# Reading a minibinder's interface with the toxin RelE

The binder covers a surface of RelE made of helices, a neighbouring loop and strands, where lysines and arginines mingle with hydrophobic side chains. The target is an addiction module toxin from Burkholderiales, possibly one domain of it, and the binder has 94 residues. Every structure here is predicted, and every verdict on binding is computed from those models rather than measured.

Target: MYFLTEIKVSDFSDAGAVAAQGRFKVVSPCADAKRRDSAKVFEAVKGLQGNDQRQALLGLKMLLKLAQLGKPFNQLVDKKTVHEAFDSFYCDVTKKNETVWRYRHGDIRILFYYAADKVVLLTHTLPKRTDKLSAKDINQAKQAVVDFLTASRTAAGLQWIE

Starting binder: GETISERLKRKLKKLKSLHQELLDIGDPNSPEFKEIVKELEEVMASDLEDEEDNYSPEEDDKYLKLVELAIDIRIGPSKETLEEAKKKFKDILS

A model of the two together, with the target as the first chain:
């Protein structure tokens, strides 16, 4: 079972939040099958403090705005904002190379994956502590993609949390 | 070559010019407006430098404001949005 929730501008709500047209659906894995507030992206933001937390919230809001434009993010902004997070890796589930991307807002990095059907999977969020991703971060991102792709092969494998 | 700061300033100047054209055209549904939006997208997607963050904190702040401004224009272009963007470009370039 792989539990997912859609991340919406209303999750970070202020007056004037833009209604999503659903061009790209931005999603996060959930740890708890019954609670969307267990989304890994929310837990990551809660774990940040001060300006890092503020930048993560602003970065997520901007990423959600990008998703409304309906084009891959790397076609809308330059490499300072969006580029491949690390070299593509071969995925046994799909029998092809898969790519994890990095979105940057200030000192915050959000790793994501373009899935089928206009879905963007957020794998995890990091403060920028060094210039390079650790092997642990890379492996976690790869595993998140593999788990998602494995689950998506069956009708009951993905569970959407409202 | 051109330094990172000079490329950022040139990119900001170009975006300011394109934004003024959108304001002058006014009608978001016109073919002319749509053509300028496409050029705006191309300028935003053009690379400034390599992958590494070589910006100073001041330069990075200007870059983040530029990214936000360009996204807001593309999501919901209106006369009010374009007028606010014009003020923000002035602040960024000062």

Each trial edits the reference, meaning the best design so far. Edited positions always belong to the binder.

## Trial 1

Q: Lys11, in helix 1, forms a salt bridge with target Asp78. Ala45, in helix 2, grazes target residues 75–78. Does Lys11Pro + Ala45Tyr hurt binding?

A: Yes, predicted binding falls sharply, and the variant has no reliable placement. Proline removes the charge and may disrupt the helix, while tyrosine may crowd the target. Either could be responsible.

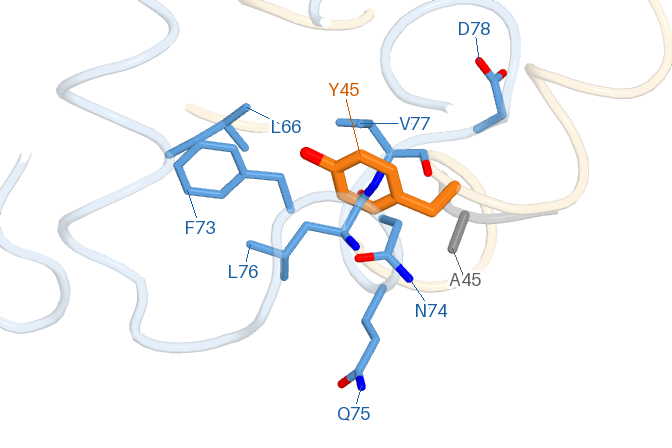
Ala45Tyr laid onto the earlier pose near target Gln75 to Asp78, with the old side chain gray, the new one orange and the target's residues blue. Dashes in these pictures mark polar contacts in a single prediction; some don't hold up in repeat predictions, and the text doesn't count them.

## Trial 2

Q: Tyr63, in helix 3, hydrogen-bonds to target Asp78 and Thr81 and rests against Lys80. Does Tyr63Thr make a better or a worse binder?

A: A much worse one in the prediction, with no trustworthy pose. Threonine keeps a hydroxyl, but probably cannot reach the target loop or replace the ring's packing.

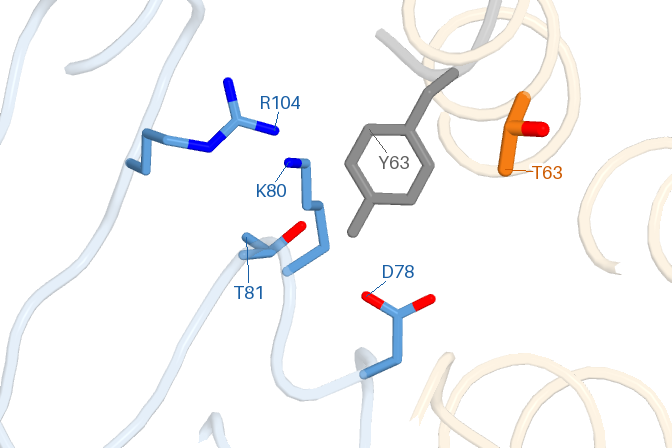
Tyr63Thr laid onto the earlier pose, beside target Asp78, Lys80 and Thr81.

## Trial 3

Q: Glu68, in helix 3, lies against target Met62. How should Glu68Trp rank against the reference?

A: Far below it in predicted binding, with the docking left uncertain. The large indole may not fit, and an acid is lost near target Lys65.

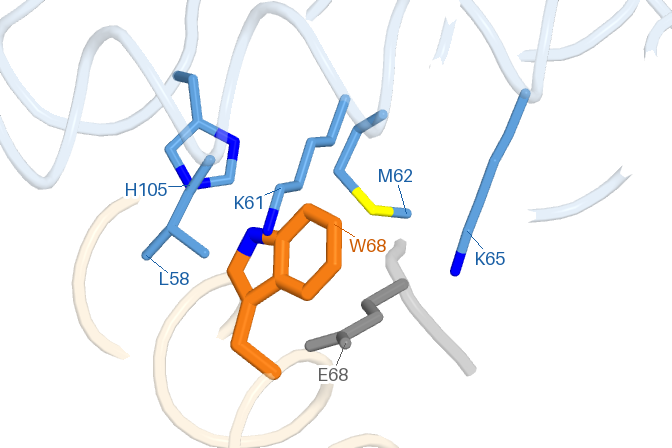
Glu68Trp laid onto the earlier pose, near target Lys61, Met62 and Lys65.

## Trial 4

Q: Glu41, in helix 2, pairs with target Lys71, and Ile75, in helix 3, leans on target Lys65. Is binding preserved, improved or reduced by Glu41Asp + Ile75His?

A: Preserved, by the prediction, and the reference stays. The shorter Asp41 has no lasting contact. His75 hydrogen-bonds to the backbone of target Lys65 and meets Gln68 and Leu69, so gains may offset losses.

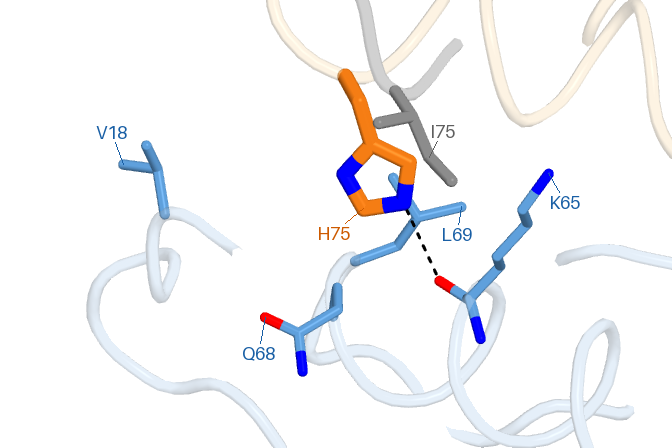
Ile75His with target Lys65, Gln68 and Leu69.

## Trial 5

Q: Lys11 pairs with target Asp78, and Glu68 contacts target Met62. Is Lys11Arg + Glu68Gln positive, negative or null for affinity?

A: Strongly negative, the models suggest, and no dependable pose emerges. Both edits look conservative, but arginine changes the geometry of a charge and glutamine removes one. Their effects cannot be separated.

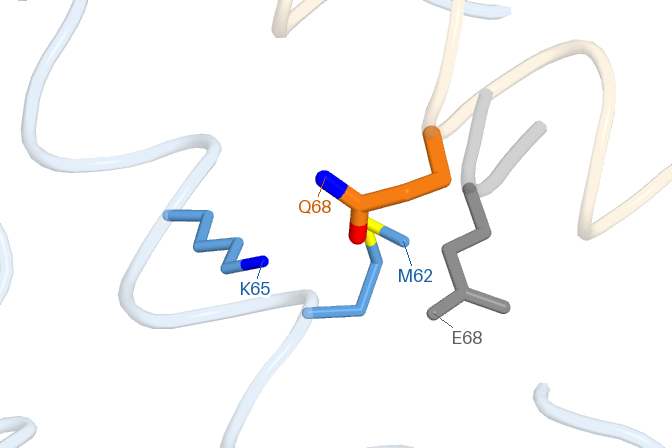
Glu68Gln with target Met62 and Lys65.

## Trial 6

Q: Glu51, in the loop between helices 2 and 3, sits against target His83. What is the binding outcome of Glu51Ser?

A: A predicted improvement, and this becomes the reference. Ser51 only brushes target Lys80, so contacts do not explain the gain. A smaller, neutral residue may let this very acidic loop settle more easily.

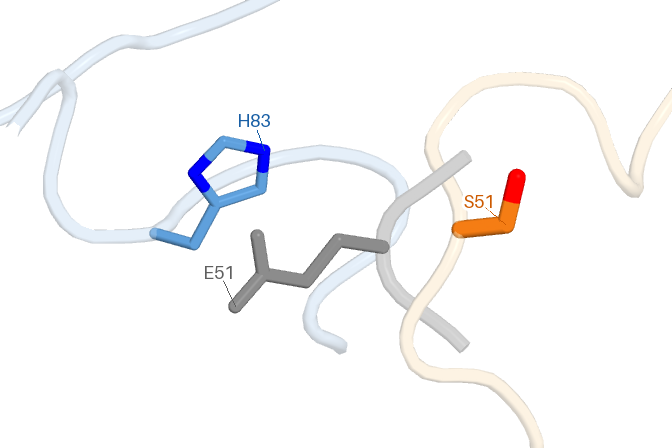
Glu51Ser near target His83.

## Trial 7

Q: Loop residue Asp47 touches target Lys79, while Ile71, in helix 3, nestles among target Met62, Lys65 and Leu66. Does Asp47Tyr + Ile71Tyr hurt binding?

A: Yes, severely in the models, which find no convincing pose. Tyrosine may be too large for isoleucine's niche, though losing the acid at 47 could also matter.

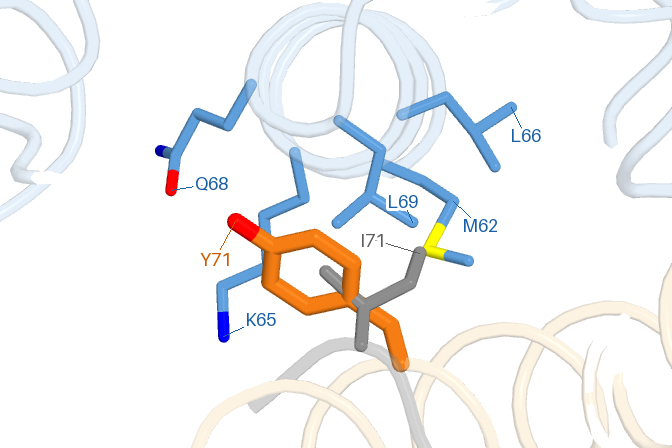
Ile71Tyr laid onto the earlier pose, among target Met62, Lys65 and Leu66.

## Trial 8

Q: Glu41 pairs with target Lys71 and touches Leu76. Loop residue Glu52 skims target Lys80 and His83. Is the binder better or worse with Glu41His + Glu52Arg?

A: Far worse, as predicted. His41 only grazes target Leu69, while Arg52 pairs with target Asp78 and hydrogen-bonds to Lys80 and Thr81. However, binder Lys11 and Met44 lose their bonds to Asp78, and binder Asp60 loses target Arg104. The new contacts may come at the expense of more useful ones.

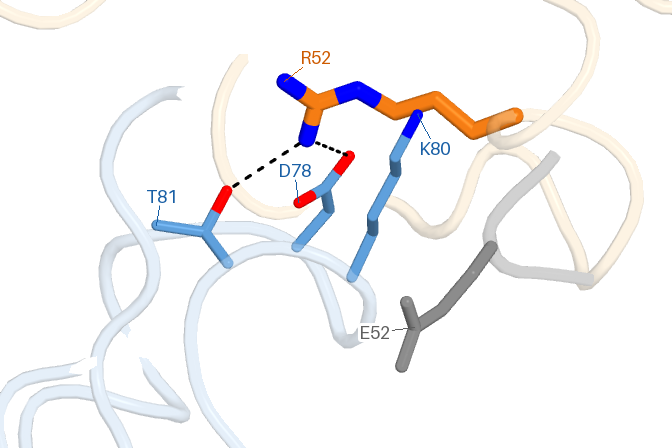
Glu52Arg with target Asp78, Lys80 and Thr81, the old binder laid onto the new pose.

## Trial 9

Q: Glu52 makes only glancing contact. Arg74, in helix 3, rests on target Leu69, close to the like charge of Lys71. Where should Glu52Asp + Arg74Met rank?

A: Above the reference in predicted binding, so both edits carry forward. Asp52 forms salt bridges with target Arg104 and Lys128, despite nearby Asp131. Binder Asp50 now pairs with target Arg102 and Arg104, while binder Asp60 and Glu68 lose their bridges. Met74 meets target Leu69 and Leu76 without charge repulsion. Either edit could supply the gain.

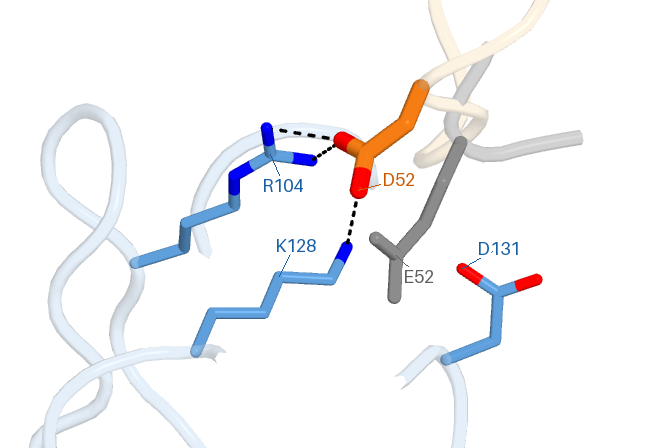
Glu52Asp with target Arg104, Lys128 and Asp131, the old binder laid onto the new pose.

## Trial 10

Q: Loop residue Leu48 touches target Asp78 and shares a backbone hydrogen bond with Lys79. Asp52 bridges to target Arg104 and Lys128. Is binding preserved, improved or reduced by Leu48Met + Asp52Ala?

A: Predicted binding is preserved, and the reference stays. Met48 keeps leucine's contacts, while Ala52 gives up both salt bridges. Those bridges may be worth little, perhaps because repulsion from target Asp131 offsets them.

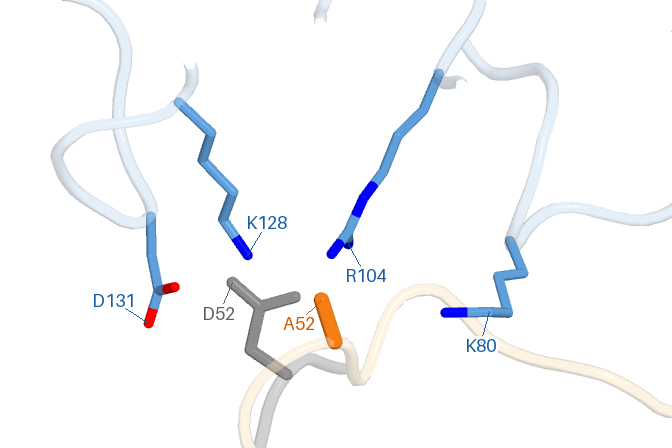
Asp52Ala with target Arg104, Lys128 and Asp131.

## Trial 11

Q: Ile4, early in helix 1, has no consistent target contact. Val67, in helix 3, lightly touches target Met62, Val77 and Thr81. Is Ile4Pro + Val67Gln positive, negative or null?

A: Positive for predicted affinity, giving a new reference. Gln67 reaches target Thr81 with a hydrogen bond, and Pro4 stays off the interface. Binder Glu68 regains its bridge to target Lys65, while binder Glu41 loses target Lys71. The new hydrogen bond is a plausible contributor, but neither edit is isolated.

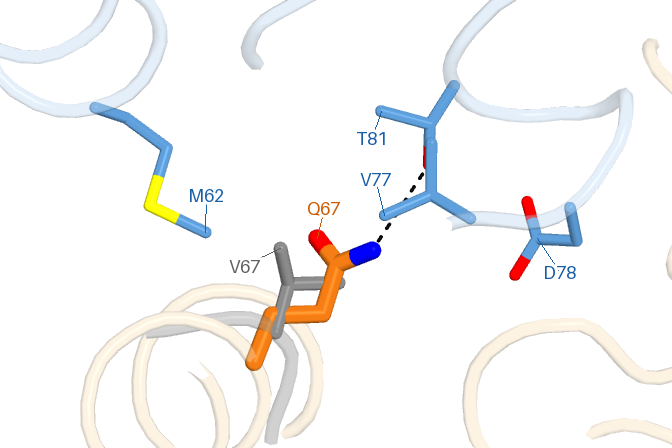
Val67Gln with target Met62, Val77 and Thr81.

## Trial 12

Q: Glu68 lies along target Met62 and Lys65, pairing with the lysine. Ile75 contacts target Lys65, Gln68 and Leu69. What is the outcome of Glu68Leu + Ile75Ala?

A: A reduction in predicted binding. Leu68 keeps the packing but cannot form the salt bridge, and Ala75 scarcely reaches target Leu69. Lost charge pairing, lost bulk or both may be the cause.

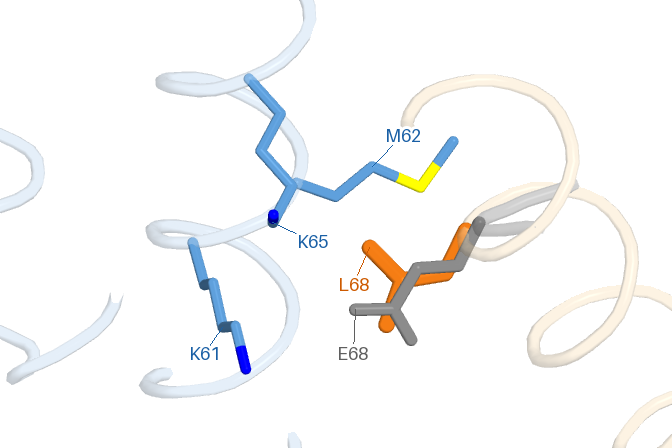
Glu68Leu with target Lys61, Met62 and Lys65.

## Trial 13

Q: Asp47 now just brushes target Asp78. Loop residue Asp50 hydrogen-bonds to target His83 and pairs with Arg102 and Arg104. Does Asp47Leu + Asp50Pro hurt binding?

A: Yes, predicted binding drops steeply. Leu47 remains peripheral, and Pro50 loses all three partners. Binder Lys11 also loses target Asp78, and binder Leu48 its backbone bond to target Lys80. Proline may force the loop into an unsuitable shape, though Leu47 could share the blame.

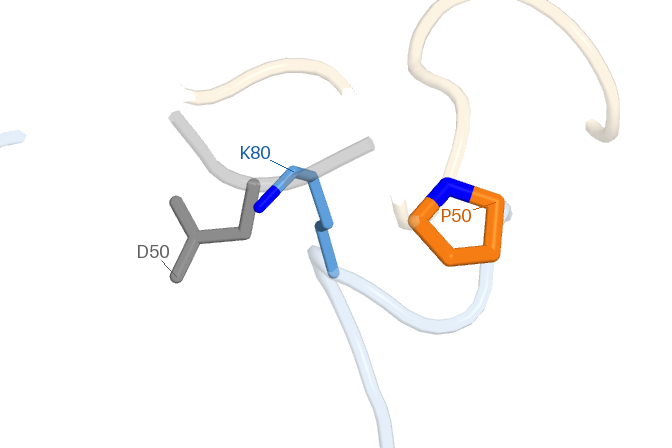
Asp50Pro near target Lys80, the old binder laid onto the new pose.

## Trial 14

Q: Loop residue Glu49 grazes target Lys80, and Asp50 engages target His83, Arg102 and Arg104. Does Glu49Leu + Asp50Asn make a better or a worse binder?

A: Neither; predicted binding stays comparable, and the reference stands. Asn50 loses those partners, while Leu49 settles against target Asp78 and Lys80 as Leu48 withdraws. The loop seems able to trade contacts, so losing Asp50's bridges alone probably does not explain trial 13.

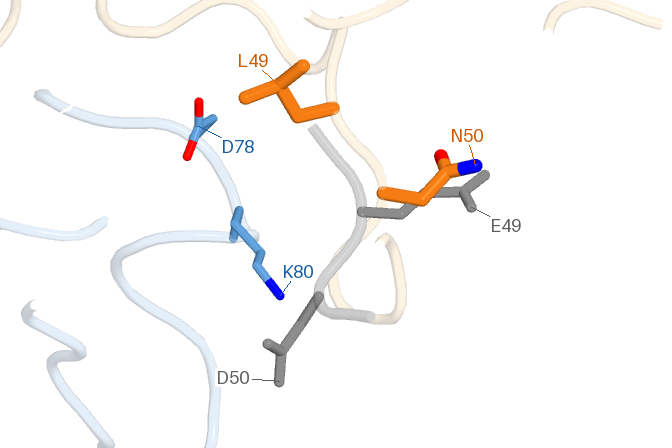
Glu49Leu + Asp50Asn near target Asp78 and Lys80, the old binder laid onto the new pose.

## Trial 15

Q: Loop residue Ser46 skims target Asp78, and Gln67 hydrogen-bonds to target Thr81. How should Ser46Ala + Gln67Ser rank?

A: Level with the reference in the prediction, so neither edit is kept. Ala46 stays marginal, and Ser67 only grazes target Met62. Binder Tyr63 takes up a hydrogen bond to Thr81, which may compensate. Gln67's own bond therefore looks dispensable.

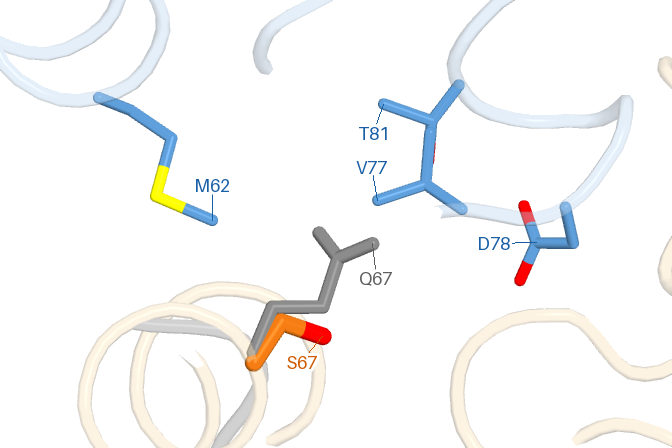
Gln67Ser with target Met62, Val77 and Thr81.

## Trial 16

Q: Leu64, in helix 3, rests against target His105. Is binding preserved, improved or reduced by Leu64Met?

A: Preserved, according to the models, and leucine stays. Met64 retains His105 and adds target Gly106. Either hydrophobic side chain appears adequate here.

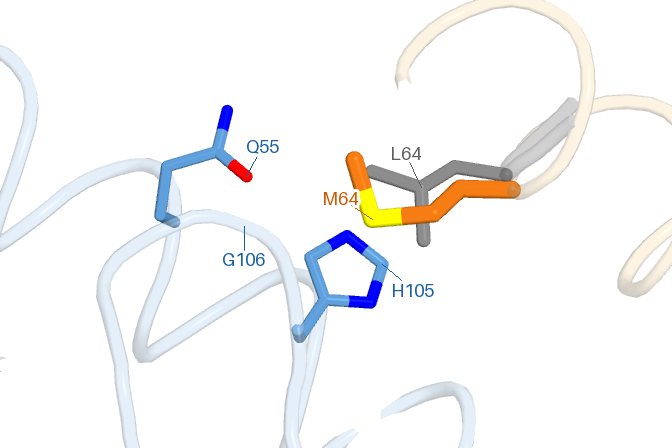
Leu64Met with target Gln55, His105 and Gly106.

## What this target wants

The best design comes from trial 11 and carries Ile4Pro + Glu51Ser + Glu52Asp + Val67Gln + Arg74Met. Its predicted binding is far better than the starting binder's, and its interface is modelled with confidence.

Final binder: GETPSERLKRKLKKLKSLHQELLDIGDPNSPEFKEIVKELEEVMASDLEDSDDNYSPEEDDKYLKLQELAIDIMIGPSKETLEEAKKKFKDILS

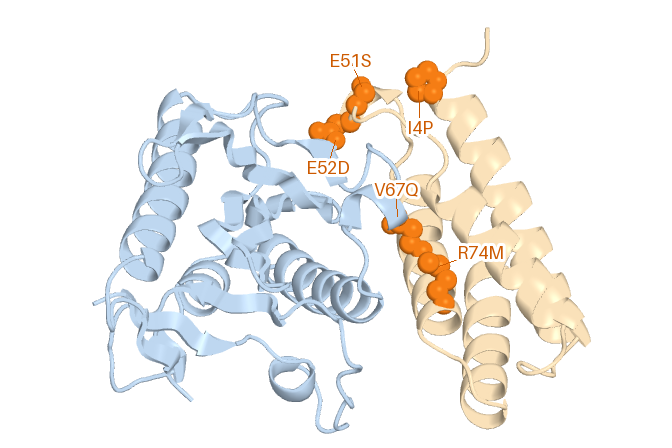
The final complex, with the target pale blue, the binder pale orange and side chains that differ from the start as orange spheres.

The predictions favor a firm hold on target Asp78, through binder Lys11, the backbone of Met44 and the hydroxyl of Tyr63. Tyrosine's long aromatic side chain at 63 has direct support from a single edit.

Along helix 3, they favor moderate hydrophobic bulk: leucine or methionine at 64 against target His105, and Ile71, Met74 and Ile75 over the target helix from Met62 to Leu69. Histidine also appears tolerable at 75. Binder Glu68 and Asp72 pair with target Lys65. Every variant replacing Glu68 fares worse, though only tryptophan is tried alone. A polar residue at 67, glutamine or serine, suits the spot near target Thr81.

In the binder's loop, the models prefer serine to glutamate at 51. Asp50 and Asp52 complement target Arg102, Arg104 and Lys128, yet each can be replaced in a paired edit without predicted loss.

The predictions argue against shortening Tyr63 to threonine or placing tryptophan at 68. More tentatively, since these come in pairs, they disfavor tyrosine at 45, 47 or 71, proline at 11 or 50, arginine at 11 or 52, histidine at 41, leucine at 47 and alanine at 75.